# Side-chain swaps in a nanobody against ribose-5-phosphate isomerase

The target is ribose-5-phosphate isomerase from Clostridiaceae, possibly a single domain of it.

Target sequence: MFCERKYENIINILCKAKGVSKKELMNVLEEEECEYLFFLLLKKYNCLDEERLMKDFNLKNVENKSKIAEEKFFVNHQFREGYFEVLNHIKKIG

Starting nanobody, numbered sequentially like the target: QVQLVESGGGLVQAGGSLRLSCAASGSTSDVNVMGWYRQAPGKQRELVAAIGMFGTLIYADSVKGRFTLSRDNAKNTVYLQMNSLKPEDTAVYYCNVIGRREYWGQGTQVTVSS

The two are predicted to dock like this:
Amino acid sequence: MFCERKYENIINILCKAKGVSKKELMNVLEEEECEYLFFLLLKKYNCLDEERLMKDFNLKNVENKSKIAEEKFFVNHQFREGYFEVLNHIKKIG
Amino acid sequence: QVQLVESGGGLVQAGGSLRLSCAASGSTSDVNVMGWYRQAPGKQRELVAAIGMFGTLIYADSVKGRFTLSRDNAKNTVYLQMNSLKPEDTAVYYCNVIGRREYWGQGTQVTVSS
């Protein structure tokens, strides 16, 4: 229940930030960096669910890709900046 | 602000063991990555081991199988167990914490004698 509301909030914030609908967000998430950032945000809020992501966005290999995303976070300063920029928006809206 | 307290360095003979610890305190809600870097005299600072908030572990090839990094999330503390130490492990070891900002410890000397 709480994870569900945060999941939908994160999606809405991303759609607003990109100026796209939820359906159009599927196309944005085809970009590897966008997908990785999405997984890290969802995992931060305990909303990372492979079945739900497959249903909503046709995303697969969620656990393995989440590991790769965290490794990118370790070494890539620009990717970290992008993550925290979106995270700040999420915290403000709450 | 995040404050880092490092401990556990020292002098040890080759083949010995040491355990480093680094405790983070203060504004720790956004801390994602905790780990250790090291710098030997005349060399570049290099990653030793890091662990993410999701439990992802990275080790330098030179320490795999000998060093083990673990994290106590309740204490915001990371531990580096260093076994089978070699003289080439001699360096200053720095705790590194990455969140919204990046933080570094003051460093702790590890010296491995022949």
């Amino acid at each position: 229940m709480f994870c569900e509301r945060k999941y939908e909030n994160i999606i809405n914030i991303l759609c607003k930030a990109k100026g796209v609908s939820k359906k159009e967000l599927m196309n944005v998430l085809e970009e590897e960096e966008c997908e990785y950032l999405f997984f890290l945000l969802l995992k931060k809020y305990n909303c990372l669910d492979e079945e739900r992501l497959m249903k909503d966005f046709n995303l697969k290999n969620v656990e393995n890709k989440s590991k790769i995303a965290e490794e990118k976070f370790f070494v890539n300063h620009q990717f970290r900046e992008g993550y925290f920029e979106v995270l700040n928006h999420i915290k403000k809206i709450g | 602000q995040v404050q880092l307290v490092e401990s556990g360095g020292g002098l040890v003979q080759a083949g010995g063991s040491l355990r480093l610890s680094c405790a983070a305190s203060g504004s720790t809600s956004d801390v994602n990555v905790m780990g250790w870097y090291r710098q030997a005299p005349g060399k570049q600072r290099e990653l030793v081991a890091a662990i993410g908030m999701f439990g992802t572990l990275i080790y330098a090839d030179s320490v795999k199988g000998r060093f083990t990094l673990s994290r106590d999330n309740a204490k915001n503390t990371v531990y580096l167990q260093m076994n089978s130490l070699k003289p080439e492990d001699t360096a200053v070891y720095y705790c590194n914490v990455i969140g919204r900002r990046e933080y570094w410890g003051q460093g702790t000397q590890v010296t491995v004698s022949s």

All structures and binding effects here are computed, and none has been measured.

## 1. R101H

Relative to the starting design, R101H leaves predicted binding about the same. Neither arginine nor histidine makes a lasting target contact from this CDR3 position, so shortening the side chain and removing most of its charge probably costs little. The starting design remains the current lead.

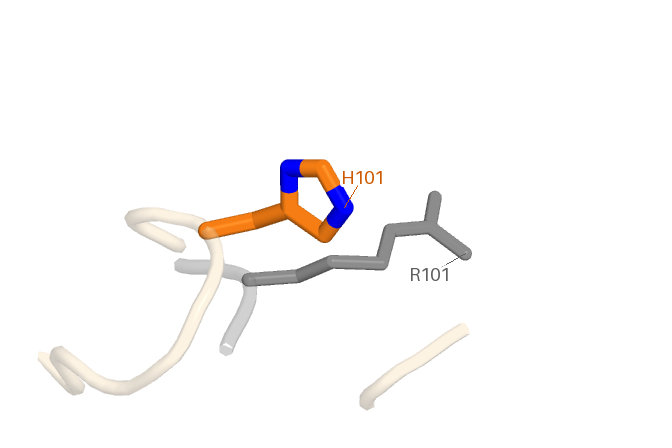
R101H with the old side chain in gray and the new in orange; target residues, blue in the close-ups, are too distant to appear here. These views use one predicted model apiece and draw its polar contacts as dashes; the text follows the consensus of the predictions, so the two can differ.

## 2. G52T

The G52T mutant shows a loss in predicted affinity. Gly52, in CDR2, just brushes the target's Glu70 and Phe74, and with threonine there the nanobody cannot be placed reliably. Glycine has no side chain and allows unusual backbone angles, so a branched replacement may crowd the site or strain the loop.

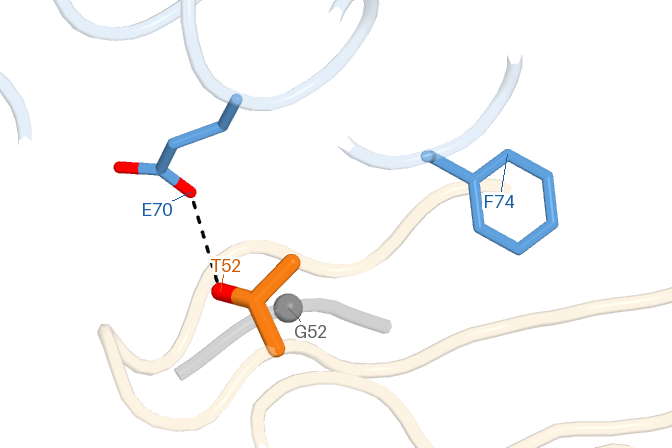
G52T beside the target's Glu70 and Phe74.

## 3. A50T/G52D

Pairing A50T with G52D lowers predicted binding. In the current lead, CDR2's Ala50 rests against the target's Phe74. The mutant's position is too uncertain to read contacts from. Both swaps add bulk and polarity near that ring, and Asp52 could also repel the target's Glu70, but their effects cannot be separated.

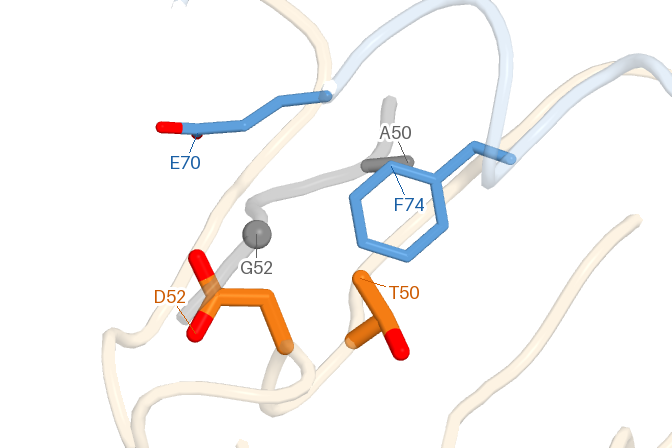
A50T/G52D with the target's Glu70 and Phe74.

## 4. D30F/I51Q

With D30F/I51Q, the nanobody is expected to bind less strongly. Asp30 in CDR1 lies against the target's Phe84 and forms a salt bridge with its Lys91, while Ile51 in CDR2 only grazes target Phe74. No dependable binding arrangement emerges. Phenylalanine cannot keep the salt bridge, and glutamine may unsettle the base of CDR2, so either could be responsible.

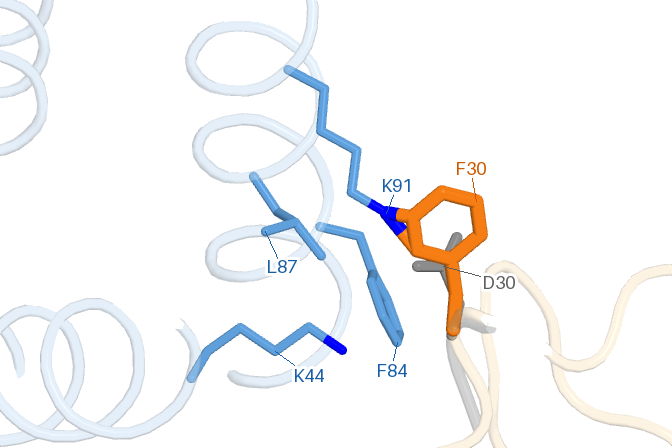
D30F near the target's Lys44, Phe84, Leu87 and Lys91.

## 5. G52N/T56Y

The G52N/T56Y mutant is predicted to bind more weakly than the current lead. Thr56 in CDR2 hydrogen-bonds to the target's Glu70 and touches both that residue and Phe74. The mutant has no well-defined placement. Because it also replaces Gly52, which is already sensitive to change, it says little about tyrosine at 56.

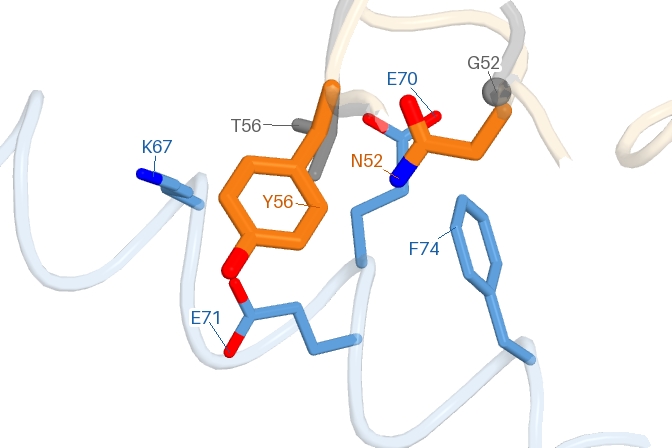
G52N/T56Y laid onto the earlier design's pose, with the target's Lys67, Glu70, Glu71 and Phe74.

## 6. S29A

S29A makes little difference to the modelled association. Ser29 in CDR1 has a backbone hydrogen bond to the target's Lys44, whereas Ala29 only skims that lysine. Neither this bond nor the serine hydroxyl seems essential, and the current lead stays.

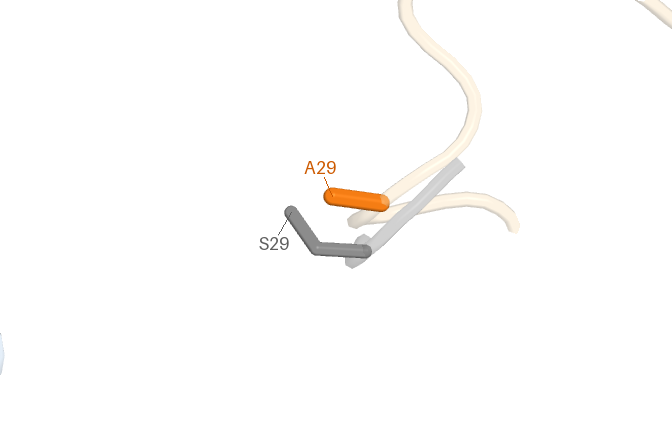
S29A, with no target residue near enough to draw.

## 7. T56F

T56F brings a large gain in predicted affinity. Phe56 gives up threonine's side-chain hydrogen bond to the target's Glu70 but keeps the backbone one. It still meets target Glu70 and Phe74 and now reaches Glu71 too. The broad ring probably suits this patch because it can cover both an aromatic neighbor and the nonpolar stems of the glutamates.

Other contacts shift as well. The nanobody's Gly55 gains a backbone hydrogen bond to target Glu70, and Asp30 gains a salt bridge to target Lys44. Framework Leu47 comes against target Phe74, while the nanobody's Ile58 loses touch with it. This mutant becomes the current lead.

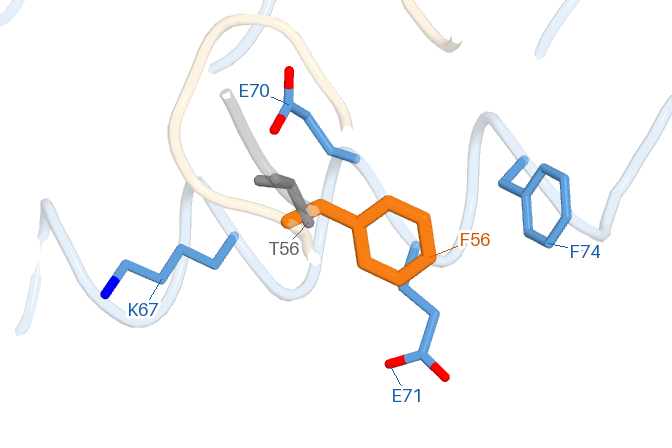
T56F among the target's Lys67, Glu70, Glu71 and Phe74.

## 8. F56R/R100Q

Combining F56R and R100Q sharply reduces predicted binding, and the complex is left without a trustworthy geometry. The first swap removes the ring just installed. The second removes a CDR3 arginine that leans on the target's Phe84 and hydrogen-bonds to its Asn88, although it also sits near the like-charged Lys91. Any relief of that repulsion apparently fails to cover the losses, which cannot be pinned on either swap alone.

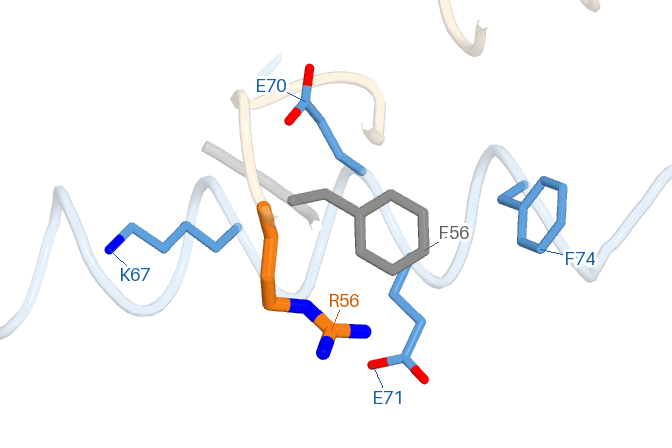
F56R laid onto the earlier design's pose, with the target's Lys67, Glu70, Glu71 and Phe74.

## 9. S29E/I58R

Given S29E/I58R, the nanobody is expected to bind more strongly. Glu29 keeps the backbone hydrogen bond to the target's Lys44 and adds a salt bridge to its Lys91. In CDR2, where Ile58 had no persistent contact, Arg58 lies along the target's Glu71 and forms a salt bridge with it.

Each long side chain finds an opposite charge, which plausibly explains the gain, though neither is tested alone. Both join Phe56 in the current lead.

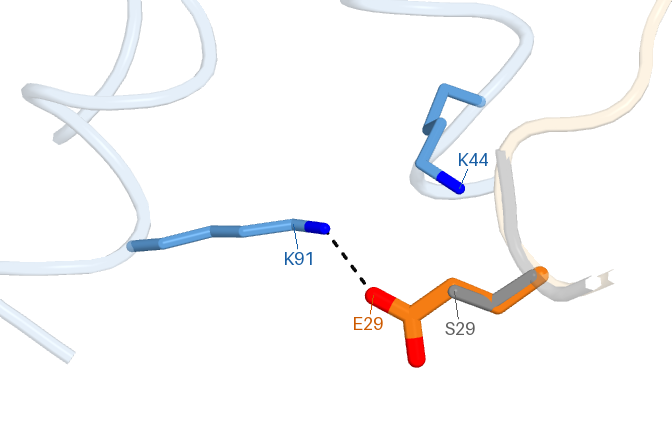
S29E with the target's Lys44 and Lys91.

## 10. V31L/G99S

V31L/G99S is predicted to bind about as strongly as the current lead. In CDR1, Val31 has no regular target contact, but Leu31 reaches the target's Leu40, Phe73 and Tyr83. Ser99 in CDR3, like the glycine before it, only brushes target Phe73, Arg80 and Phe84.

Meanwhile, the nanobody's Asp30 loses its salt bridge to target Lys44, and its Asn32 and Ile98 come away from target Phe73. The new hydrophobic contacts may simply be traded for old ones. Neither swap is kept.

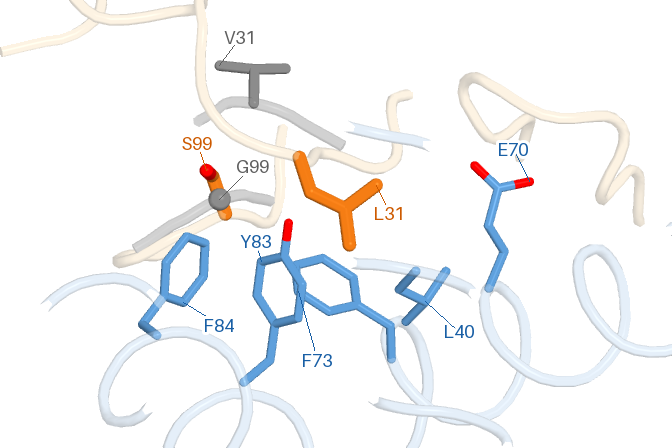
V31L/G99S with the old binder laid onto the new pose, near the target's Leu40, Glu70, Phe73, Tyr83 and Phe84.

## 11. G52T

Made in the current lead, G52T greatly weakens the predicted association. Thr52 grazes the target's Glu70 much as glycine does, and the differences appear elsewhere. The nanobody loses backbone hydrogen bonds from Met53 to target Glu70 and from Glu29 to target Lys44, along with Asp30's contact with target Phe84. Arg58 newly touches target Phe74.

This suggests that a side chain at 52 changes how the whole nanobody sits, with effects reaching CDR1.

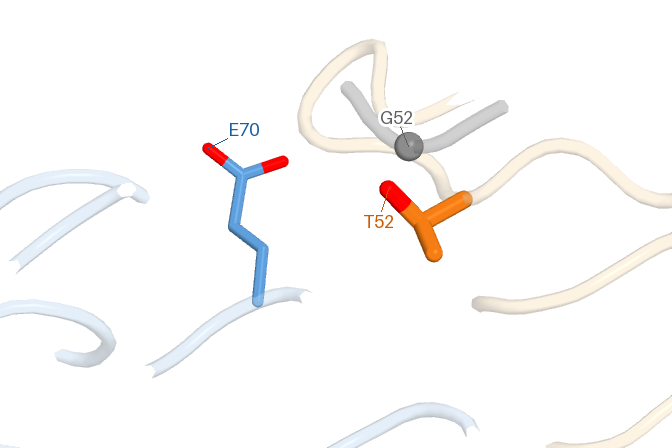
G52T next to the target's Glu70.

## 12. G52R/G55E

The G52R/G55E mutant shows a steep drop in predicted affinity and cannot be positioned with any certainty. Both CDR2 glycines sit by the target's Glu70, with Gly55 bonding to it through the backbone. Arginine might complement that acid but probably lacks room at 52, while Glu55 could repel it. Either swap may contribute.

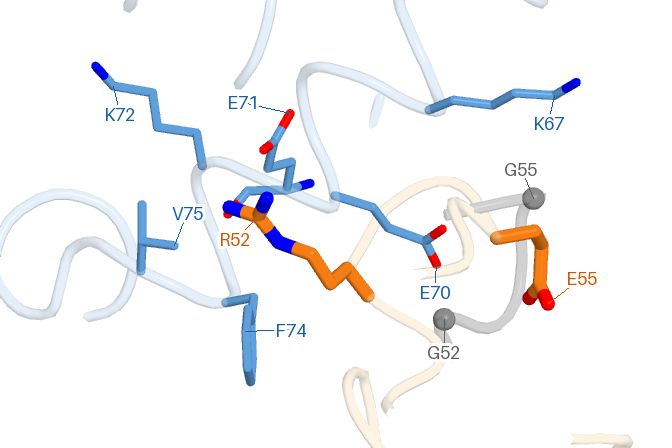
G52R/G55E laid onto the earlier design's pose, with the target's Lys67, Glu70, Glu71, Lys72, Phe74 and Val75.

## 13. V31L/G52T

Together, V31L and G52T cut predicted binding heavily. The placement is unreliable, so there is no telling whether Leu31 reaches the hydrophobic patch it found before. G52T causes a large loss by itself and is the likelier cause here.

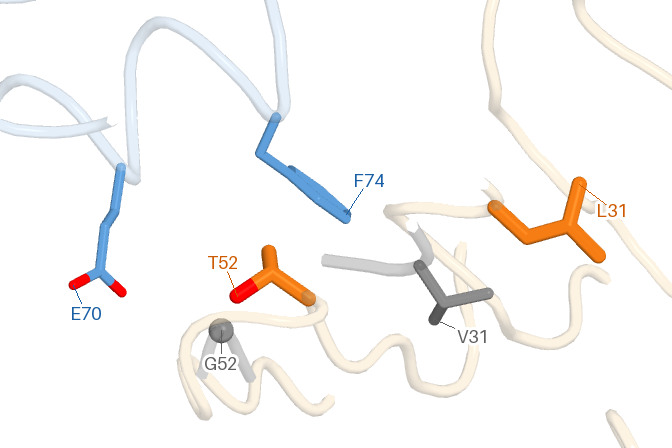
V31L/G52T with the target's Glu70 and Phe74.

## 14. G55D

With G55D, the nanobody is expected to hold the target less tightly. Asp55 retains the backbone hydrogen bond to the target's Glu70, adds a salt bridge to its Lys43 and touches its Lys67. However, it also puts a negative charge close to that same Glu70. Repulsion, or the loss of glycine's backbone freedom, may outweigh the added contacts.

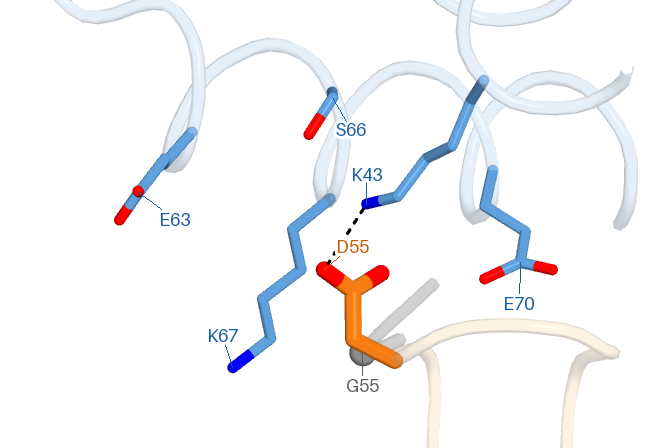
G55D amid the target's Lys43, Glu63, Ser66, Lys67 and Glu70.

## 15. G52T/G99S

G52T/G99S is predicted to bind far more weakly than the current lead. Thr52 lightly touches the target's Glu70 and Phe74, and Ser99 retains only a faint contact with target Phe84. The nanobody's Phe54 and Arg58 pick up target Lys44 and Phe74, respectively.

Against that, Met53 again loses its backbone bond to target Glu70, and Asp30 loses both target Lys44 and Phe84. The resemblance to G52T alone points toward the threonine.

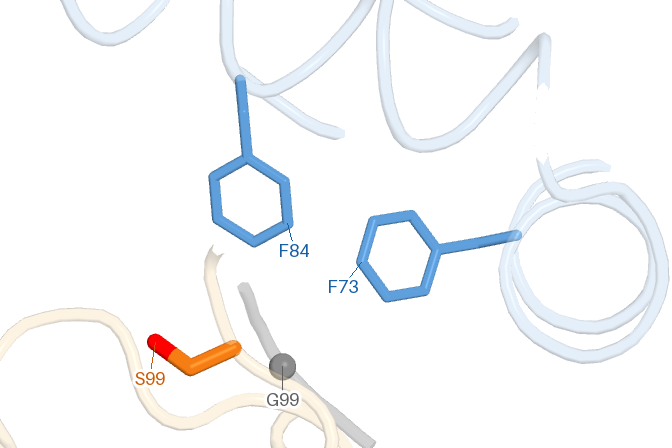
G99S by the target's Phe73 and Phe84.

## 16. F56I

F56I strongly weakens the modelled association. Ile56 touches the target's Lys67 and Glu70, but loses the ring's contacts with target Glu71 and Phe74 and the backbone bond to Glu70. The nanobody's Gly55 also loses its bond to that glutamate, and Arg58 no longer lies along target Glu71.

Gly52 gains a backbone bond to target Glu70, and Met53 meets target Leu40 and Lys43, evidently without making up the difference. Hydrophobicity alone seems insufficient at 56, where a flat ring's shape and reach appear to matter.

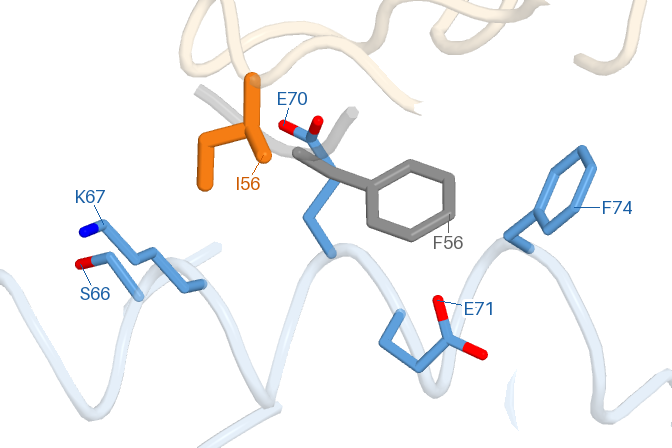
F56I with the target's Ser66, Lys67, Glu70, Glu71 and Phe74.

## What this target wants

The best design carries S29E/T56F/I58R. It is predicted to bind far better than the start, with moderate confidence in the modelled interface.

Final sequence: QVQLVESGGGLVQAGGSLRLSCAASGSTEDVNVMGWYRQAPGKQRELVAAIGMFGFLRYADSVKGRFTLSRDNAKNTVYLQMNSLKPEDTAVYYCNVIGRREYWGQGTQVTVSS

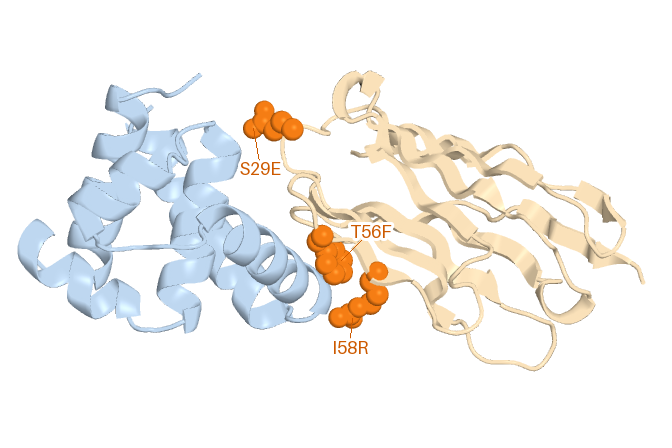
The final complex, with the target pale blue, the nanobody pale orange and the changed side chains as orange spheres.

The predictions favor a CDR2 fitted closely around the target's Glu70, which hydrogen-bonds to the backbone of nanobody residues 53 to 56. Phenylalanine at 56 is the clearest single gain, covering target Glu70, Glu71 and Phe74. The nanobody's Val33, Leu47, Ala50 and Ile98 also surround that Phe74, while Phe54 rests against target Leu40 and Lys43.

Around this core, the predictions favor matched charges: acids at 29 and 30 facing the target's Lys44 and Lys91, and arginine at 58 facing its Glu71. Arg100 adds contacts with target Phe84 and Asn88, though its own contribution is not isolated. Positions 31, 99 and 101 look more tolerant.

The predictions argue against replacing Gly52, since every mutant that does so loses ground, and against an acid at 55 or isoleucine in place of the ring at 56. They favor new contacts that leave the existing fit around the target's Glu70 intact.